# Changing a minibinder against a bacterial polyamine export protein

Target, a bacterial polyamine export protein: MVEAGALAGVLRKQEHELIENVFELESRTVPSSMTPRESVIWFDLHEDEQSLKNKVAEHPHSKFLVCNEDIDHIIGYVDSKDLLNRVLANQSLVLTGGVQIRNTLIVPDTLTLSEALESFKTAGEDFAVIMNEYALVVGIITLNDVMTTLMGDLVGQGLEEQIVARDEKLVADRWRYAD

Starting binder: GFSRREIARAERIVRRLIPEAIAMLGFGIDEGETMEEVMARAKTPQQKRLVVWYFPLRKLLAILQRLAREQEEEERQ

Predicted starting complex, target first:
């Protein structure tokens, strides 16, 4: 157990850096934390059901972009929960066959991370597509991406992944003296 | 160190992040709950990641609030 007295009255290097990262939210732009265009998993509007199932199985994301023929022609997004509910109801996953496709929040590539947080709050969304001035998709960004950028390097992004795969007791012990 | 204006700005930003993390978590956290207790309720990998973020954010907020109080006391003298 780390002695609480060793932390009293002096900011730890990691805590000081975290505060500095909070300030950087006002200057960093959405491309700094995004999933870039070439890494975005999306469905074509007319994608066959088996191809769609394979993508969901390989990429356990909560939301998937839906586009018509290429990524720059955005239709919307589908929530993986909605897809699961259709499977449980023995309904088709063909996207033109009654699947709910939701409107996508679109933001410019010049938006700061702080402005992205405000856009998420205002829209009631946690997912956005980033477009440049030529109306081309640069990537996607989620609220989780912004939070990971703020916290990941300072609280061990790799540790976070290990903890999810390991005993929750170990995680609790590392943070137990937080108020 | 950080200036009073910087501390206030950081506090405002962190105050916005905490409700967002709770909303994504999908269940509430009582003020007295420990990280250990909250982690035990997390079922999905996403929920566990959110618990890992929530407690450092809450601690950071407390640090910022303490720094703000200390600067106010220094100015009264």
């Amino acid at each position: 157990m780390v002695e609480a007295g060793a932390l009293a009255g002096v900011l730890r290097k990691q805590e000081h850096e975290l505060i500095e990262n909070v300030f950087e939210l006002e200057s960093r732009t959405v491309p700094s934390s995004m999933t870039p265009r070439e890494s975005v998993i999306w469905f074509d509007l007319h994608e066959d059901e088996q191809s769609l199932k394979n993508k969901v199985a390989e990429h356990p994301h909560s939301k998937f972009l839906v586009c018509n023929e290429d990524i720059d022609h955005i239709i919307g997004y589908v929530d993986s929960k909605d897809l699961l509910n259709r499977v449980l109801a023995n309904q088709s996953l063909v996207l033109t066959g009654g699947v709910q496709i939701r409107n996508t929040l679109i933001v410019p590539d010049t938006l700061t991370l702080s402005e992205a947080l405000e856009s998420f709050k205002t829209a009631g969304e946690d997912f956005a597509v980033i477009m440049n001035e030529y109306a081309l998709v640069v990537g996607i960004i989620t609220l989780n991406d912004v939070m990971t950028t703020l916290m990941g390097d300072l609280v061990g992004q790799g540790l976070e992944e290990q903890i999810v795969a390991r005993d929750e007791k170990l995680v609790a012990d590392r943070w137990r003296y937080a108020d | 160190g950080f200036s009073r204006r910087e501390i206030a700005r950081a506090e405002r930003i962190v105050r916005r992040l905490i409700p967002e993390a709770i909303a994504m978590l999908g269940f509430g956290i009582d003020e007295g709950e420990t990280m250990e207790e909250v982690m035990a309720r997390a079922k999905t990998p996403q929920q566990k990641r959110l618990v890992v973020w929530y407690f450092p954010l809450r601690k950071l907020l407390a640090i910022l609030q303490r720094l703000a109080r200390e600067q106010e006391e220094e100015e009264r003298q």

Every structure and binding effect here is a prediction model's presumably reasonable guess, and none has been measured.

## Round 1: Leu67Trp

Q: What does Leu67Trp, in binder helix 3, do?

A: Predicted affinity rises, and this variant becomes the baseline. Leucine has no steady target contact, whereas tryptophan lies against target Arg12, Glu15, His16 and Ile19 and hydrogen-bonds to Glu15. Its broad ring probably spans a gap that leucine cannot. The binder also shifts, gaining salt bridges to target Lys121 and Glu168 but losing a hydrogen bond to Ser114.

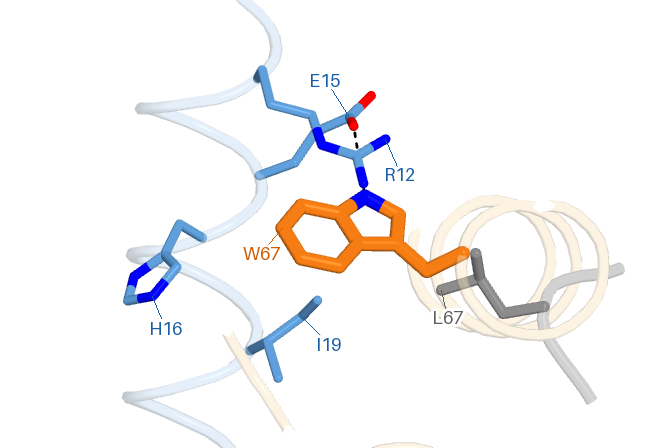
Leu67Trp, with the old side chain gray, the new one orange, and target Arg12, Glu15, His16 and Ile19 blue. Dashes in these pictures mark polar contacts in a single prediction; the text goes by what most predictions agree on, which may be fewer bonds.

## Round 2: Phe2Glu, Gln46Met

Q: How do Phe2Glu and Gln46Met fare together?

A: Computed binding goes down sharply, so neither is kept. In the binder's opening loop, Phe2 covers target His16, Ile19, Glu20 and Phe23, while Gln46 in helix 3 only grazes target Asp126. The variant cannot be placed reliably, but glutamate plausibly sacrifices aromatic packing and repels target Glu20.

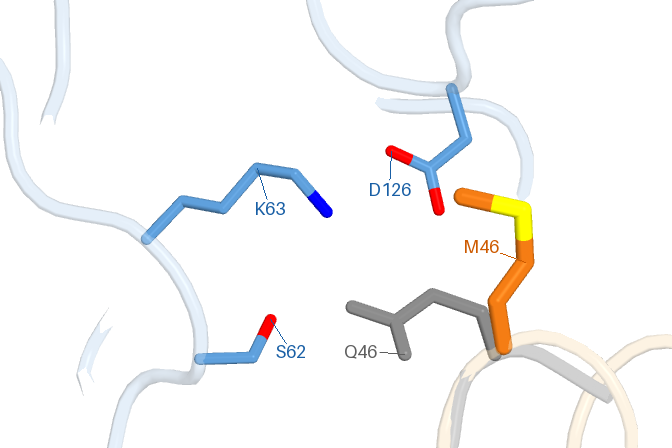
Gln46Met, overlaid on the earlier pose, with target Ser62, Lys63 and Asp126.

## Round 3: Arg49Pro, Lys59Ile, Trp67Asn, Glu70Gln

Q: What follows from Arg49Pro, Lys59Ile, Trp67Asn and Glu70Gln, all in helix 3?

A: Predicted affinity falls, and the baseline stays. The binder shifts, losing the tryptophan's packing and the salt bridges from Arg49 to target Glu168 and from Glu70 to target Arg12. Position 59 trades target Leu154 for Val164. Proline may also distort the helix, though no single cause is isolated.

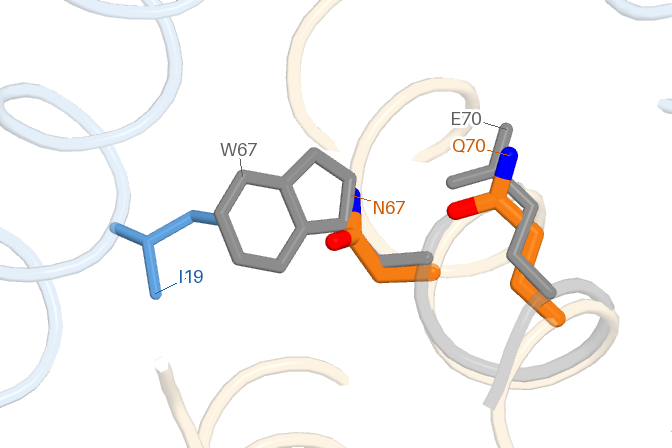
Trp67Asn and Glu70Gln with target Ile19, the old binder overlaid on the new pose.

## Round 4: Leu17Ala, Arg49Lys, Leu50Arg, Trp67Phe

Q: What happens with Leu17Ala, Arg49Lys, Leu50Arg and Trp67Phe?

A: Computed binding goes far down, and the set is dropped. Phe67 keeps tryptophan's packing partners but cannot hydrogen-bond to target Glu15. Lys49 loses arginine's bridge to target Glu168 and packing against Val164, and position 50 loses a faint contact with target Leu143. Ala17 in helix 1 does meet target Met147. The lost polar links may contribute to the fall.

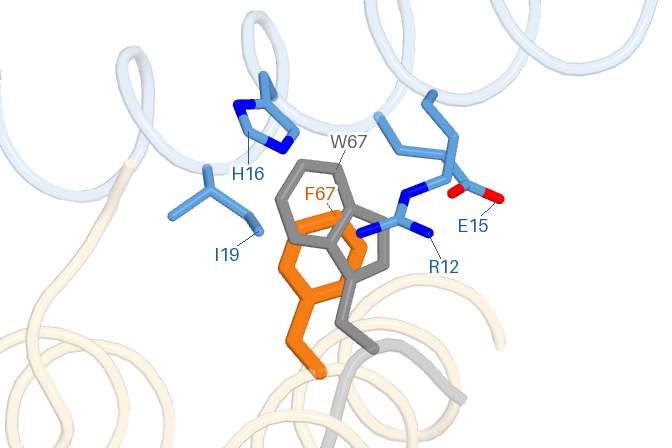
Trp67Phe with target Arg12, Glu15, His16 and Ile19.

## Round 5: Glu20Ile, Gln46Arg

Q: How does the binder respond to Glu20Ile and Gln46Arg?

A: Its predicted affinity rises, and both changes join the baseline. In helix 1, Glu20 pairs with target Lys121 but sits near the similarly negative Glu118. Isoleucine rests against both, presumably relieving repulsion. Arg46 replaces glutamine's faint contact with a hydrogen bond to the backbone of target Gly124. Either change could be responsible.

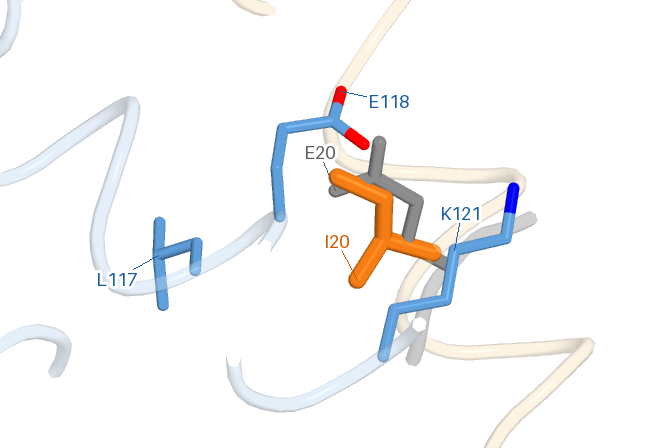
Glu20Ile with target Leu117, Glu118 and Lys121.

## Round 6: Phe2Ile, Arg9Ser, Ala23Val, Arg49Lys

Q: What comes of Phe2Ile, Arg9Ser, Ala23Val and Arg49Lys?

A: Predicted affinity falls steeply, leaving the baseline in place. No trustworthy pose emerges, so only the old contacts offer clues. Binder Arg9 touches target Phe23 and pairs with Glu26, a bridge serine cannot make. Isoleucine may cover less than Phe2 does. Binder Arg49 pairs with target Asp126, while Ala23 merely brushes target Lys121.

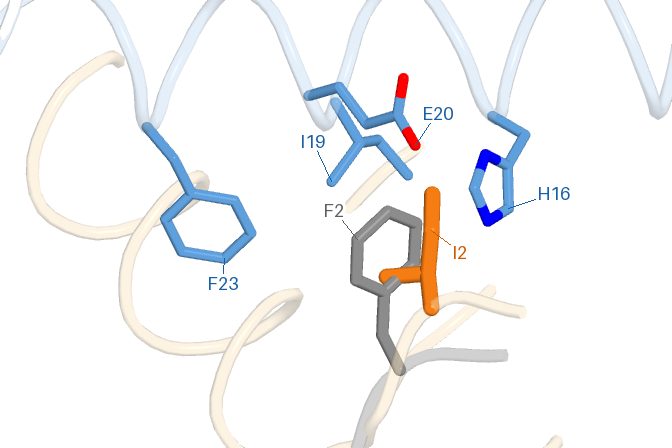
Phe2Ile, overlaid on the earlier pose, with target His16, Ile19, Glu20 and Phe23.

## Round 7: Glu6Leu, Glu70Arg

Q: What is the effect of Glu6Leu with Glu70Arg?

A: Computed binding goes down heavily, and both are discarded. In the baseline, Glu6 leans on target Phe23 and Glu70 forms a salt bridge with target Arg12. The variant's placement is uncertain, but reversing the charge at 70 could turn attraction into repulsion.

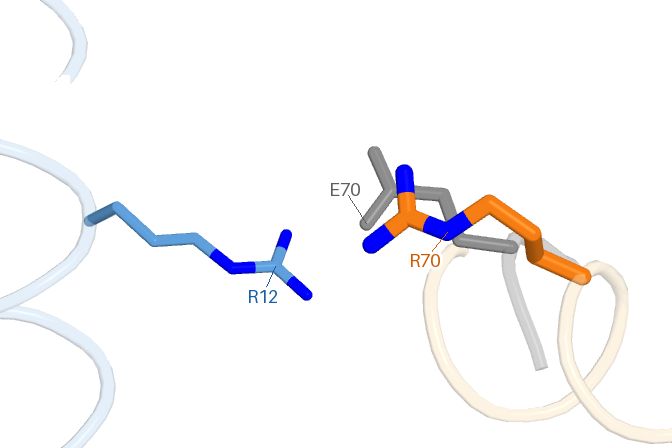
Glu70Arg, overlaid on the earlier pose, with target Arg12.

## Round 8: Phe2Trp, Arg9His

Q: Where do Phe2Trp and Arg9His lead?

A: They lead to a large fall in predicted affinity, and the baseline holds. Again there is no reliable pose. Tryptophan may be too bulky for Phe2's place beside target Ile19 and Phe23. Histidine, shorter than arginine and mostly neutral, is a poor salt-bridge partner for target Glu26.

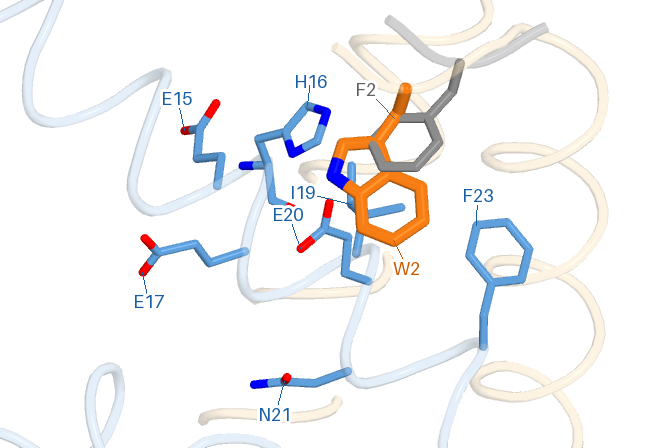
Phe2Trp, overlaid on the earlier pose, with target residues including His16, Ile19, Glu20 and Phe23.

## Round 9: Ile13Met, Lys48Arg, Ile63Leu, Leu64Arg

Q: How do Ile13Met, Lys48Arg, Ile63Leu and Leu64Arg compare with the baseline?

A: Computed binding goes down markedly, so none is retained. Met13 adds target Leu25 and Ser114 to isoleucine's contacts, and Leu63 still meets target Glu15. However, positions 48 and 64 let go of target Ile163 and Ile19, respectively, and hydrogen bonds to target Gly124 and Asn144 vanish. Putting a charge where leucine meets nonpolar Ile19 is one likely cost.

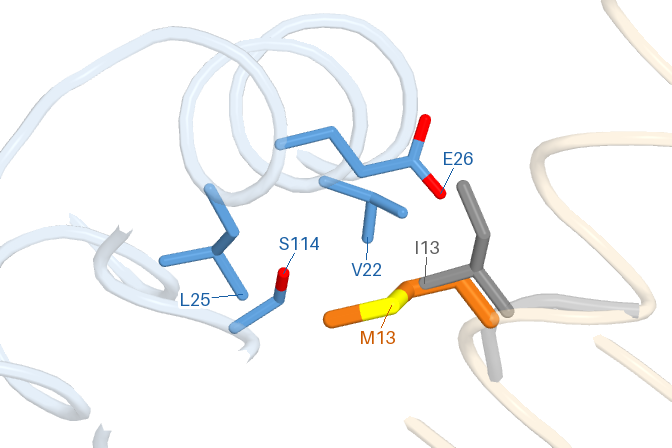
Ile13Met with target Val22, Leu25, Glu26 and Ser114.

## Round 10: Ile20Met, Leu60Phe

Q: What do Ile20Met and Leu60Phe do?

A: Predicted affinity falls a long way, and the pair is set aside. Met20 keeps target Lys121 but exchanges Glu118 for Leu117. Position 60 in helix 3 moves from target Val22 to Leu18 and Ile19. Binder Trp53, Lys59 and Ile63 each lose an interaction, suggesting that the larger ring unsettles their helix.

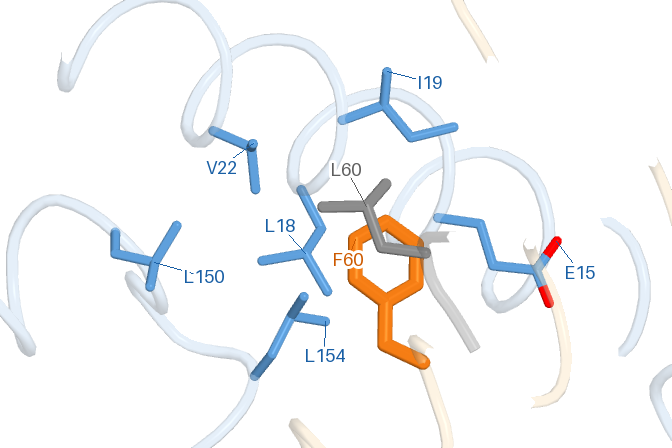
Leu60Phe with target residues including Leu18, Ile19 and Val22.

## Round 11: Ile7Leu, Pro56Asn

Q: What results from Ile7Leu and Pro56Asn?

A: Computed binding goes up, and both carry forward. Leu7 in helix 1 reaches target Ile19, where isoleucine makes no lasting contact. Asn56 keeps proline's contacts with target Met151 and Leu154 but loses Val155. Several other contacts also disappear, so the gain may reflect the new nonpolar packing or a more regular helix 3 without this proline.

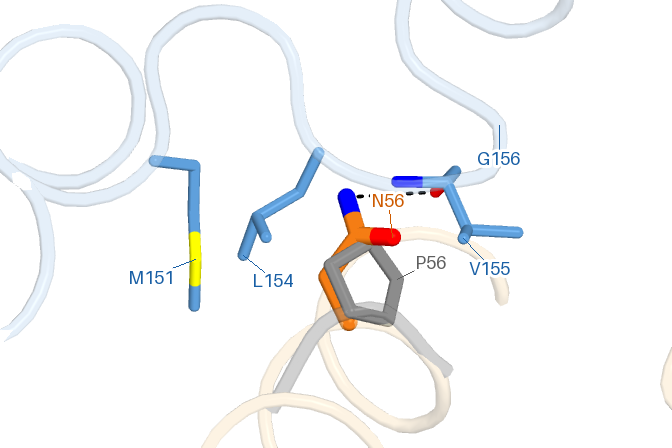
Pro56Asn with target Met151, Leu154, Val155 and Gly156.

## Round 12: Met24Leu

Q: What does Met24Leu, in helix 1, do?

A: Predicted affinity is essentially unchanged, and the baseline keeps methionine. Leucine retains target Lys121 and Leu143 but loses Phe120. The position seems to tolerate either nonpolar side chain.

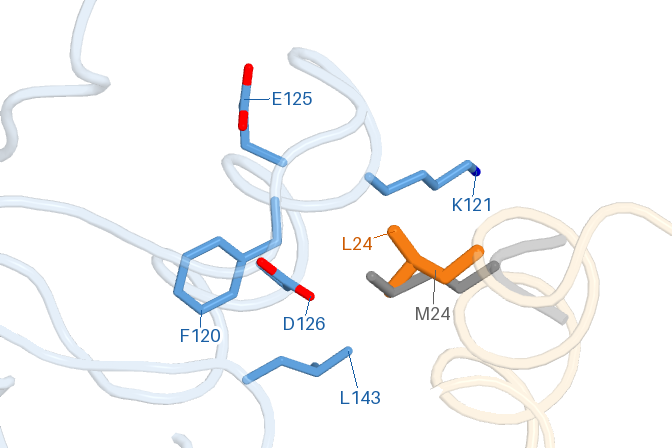
Met24Leu with target residues including Phe120, Lys121 and Leu143.

## Round 13: Ala10Glu, Glu70Asn

Q: How do Ala10Glu and Glu70Asn turn out?

A: Computed binding goes down sharply, and neither survives. Ala10 in helix 1 sits against target Phe23. Glutamate also meets Ile19 and Val22, probably burying a charge on a nonpolar surface. The binder shifts, and target Arg12 loses both its salt bridge to position 70 and its packing with binder Trp67.

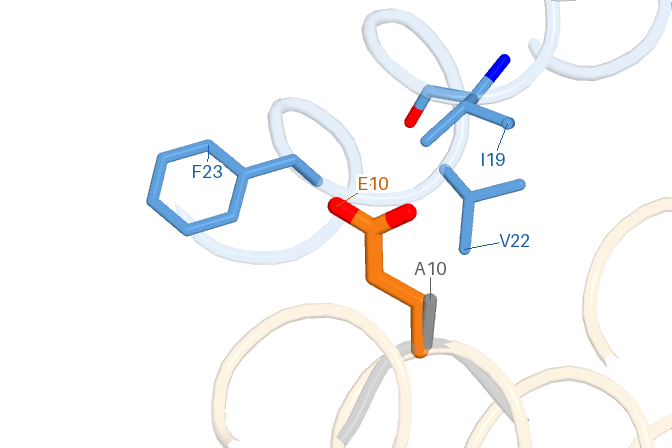
Ala10Glu with target Ile19, Val22 and Phe23, the old binder overlaid on the new pose.

## Round 14: Glu6Asp, Leu17Ile, Ala21Ile, Met24Leu

Q: What happens with Glu6Asp, Leu17Ile, Ala21Ile and Met24Leu, all in helix 1?

A: Predicted affinity rises, making this the baseline. Ile17 settles against target Leu117 and Met147, where leucine only skims the surface, and Ile21 reaches target Leu143, which alanine does not. Asp6 keeps target Phe23, while Leu24 meets target Phe120 and Gly124. Since Met24Leu alone is neutral, fuller packing at 17 and 21 is a plausible but unproven explanation.

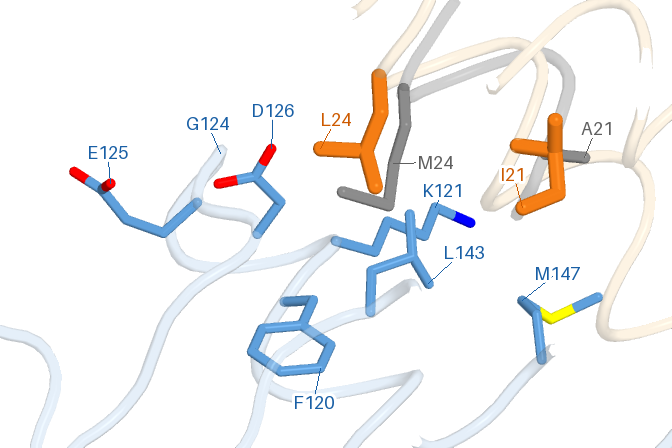
Met24Leu and Ala21Ile with target residues including Phe120, Gly124, Leu143 and Met147.

## Round 15: Gly1Ser, Pro45Asp

Q: What is the effect of Gly1Ser and Pro45Asp?

A: Computed binding stays about level, so the baseline stands. Ser1 adds a glancing contact with target His16, while Asp45 in helix 3 gives up proline's contact with target Asp167. Both contacts may be minor, or their effects may cancel.

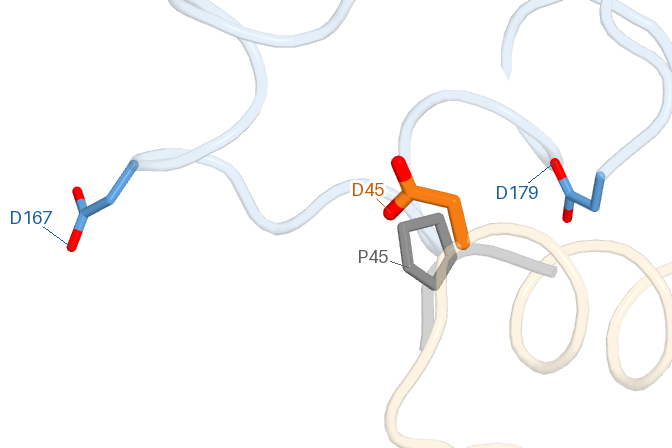
Pro45Asp with target Asp167 and Asp179.

## The resulting design

The best design comes from round 14, with predicted affinity far above the start. It carries Glu6Asp, Ile7Leu, Leu17Ile, Glu20Ile, Ala21Ile, Met24Leu, Gln46Arg, Pro56Asn and Leu67Trp.

Final binder: GFSRRDLARAERIVRRIIPIIIALLGFGIDEGETMEEVMARAKTPRQKRLVVWYFNLRKLLAILQRWAREQEEEERQ

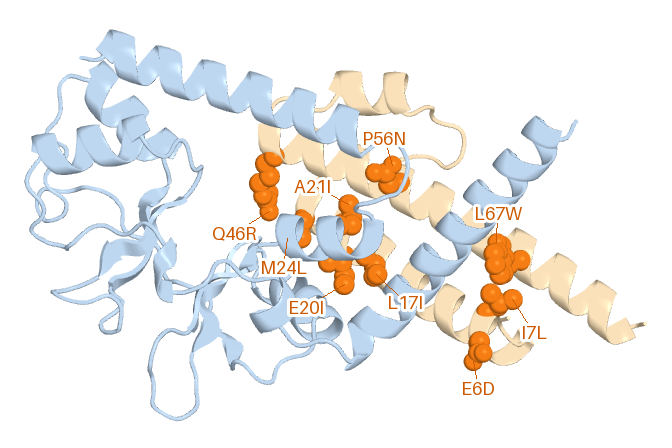
The final complex, with the target pale blue, the binder pale orange and the changed side chains as orange spheres.

## What this target wants

The predictions favor nonpolar cover over target Ile19, Val22 and Phe23, supplied by binder Phe2, a small Ala10, and leucines at 7, 60 and 64. Beside these, Trp67 offers both a broad ring and a hydrogen bond, and is the only gain traced to a single change.

They also favor isoleucines at binder 17, 20 and 21, facing the patch around target Leu117, Leu143 and Met147, where binder Trp53 also packs. Charges work best in complementary pairs: binder Arg9, Arg46 and Glu70 with target Glu26, Asp126 and Arg12, respectively.

The predictions argue against charges at binder 10 or 64, an aromatic ring at 60, and replacing Phe2, Arg9, Arg49, Trp67 or Glu70. These warnings all come from combined changes, so each position's share remains an inference.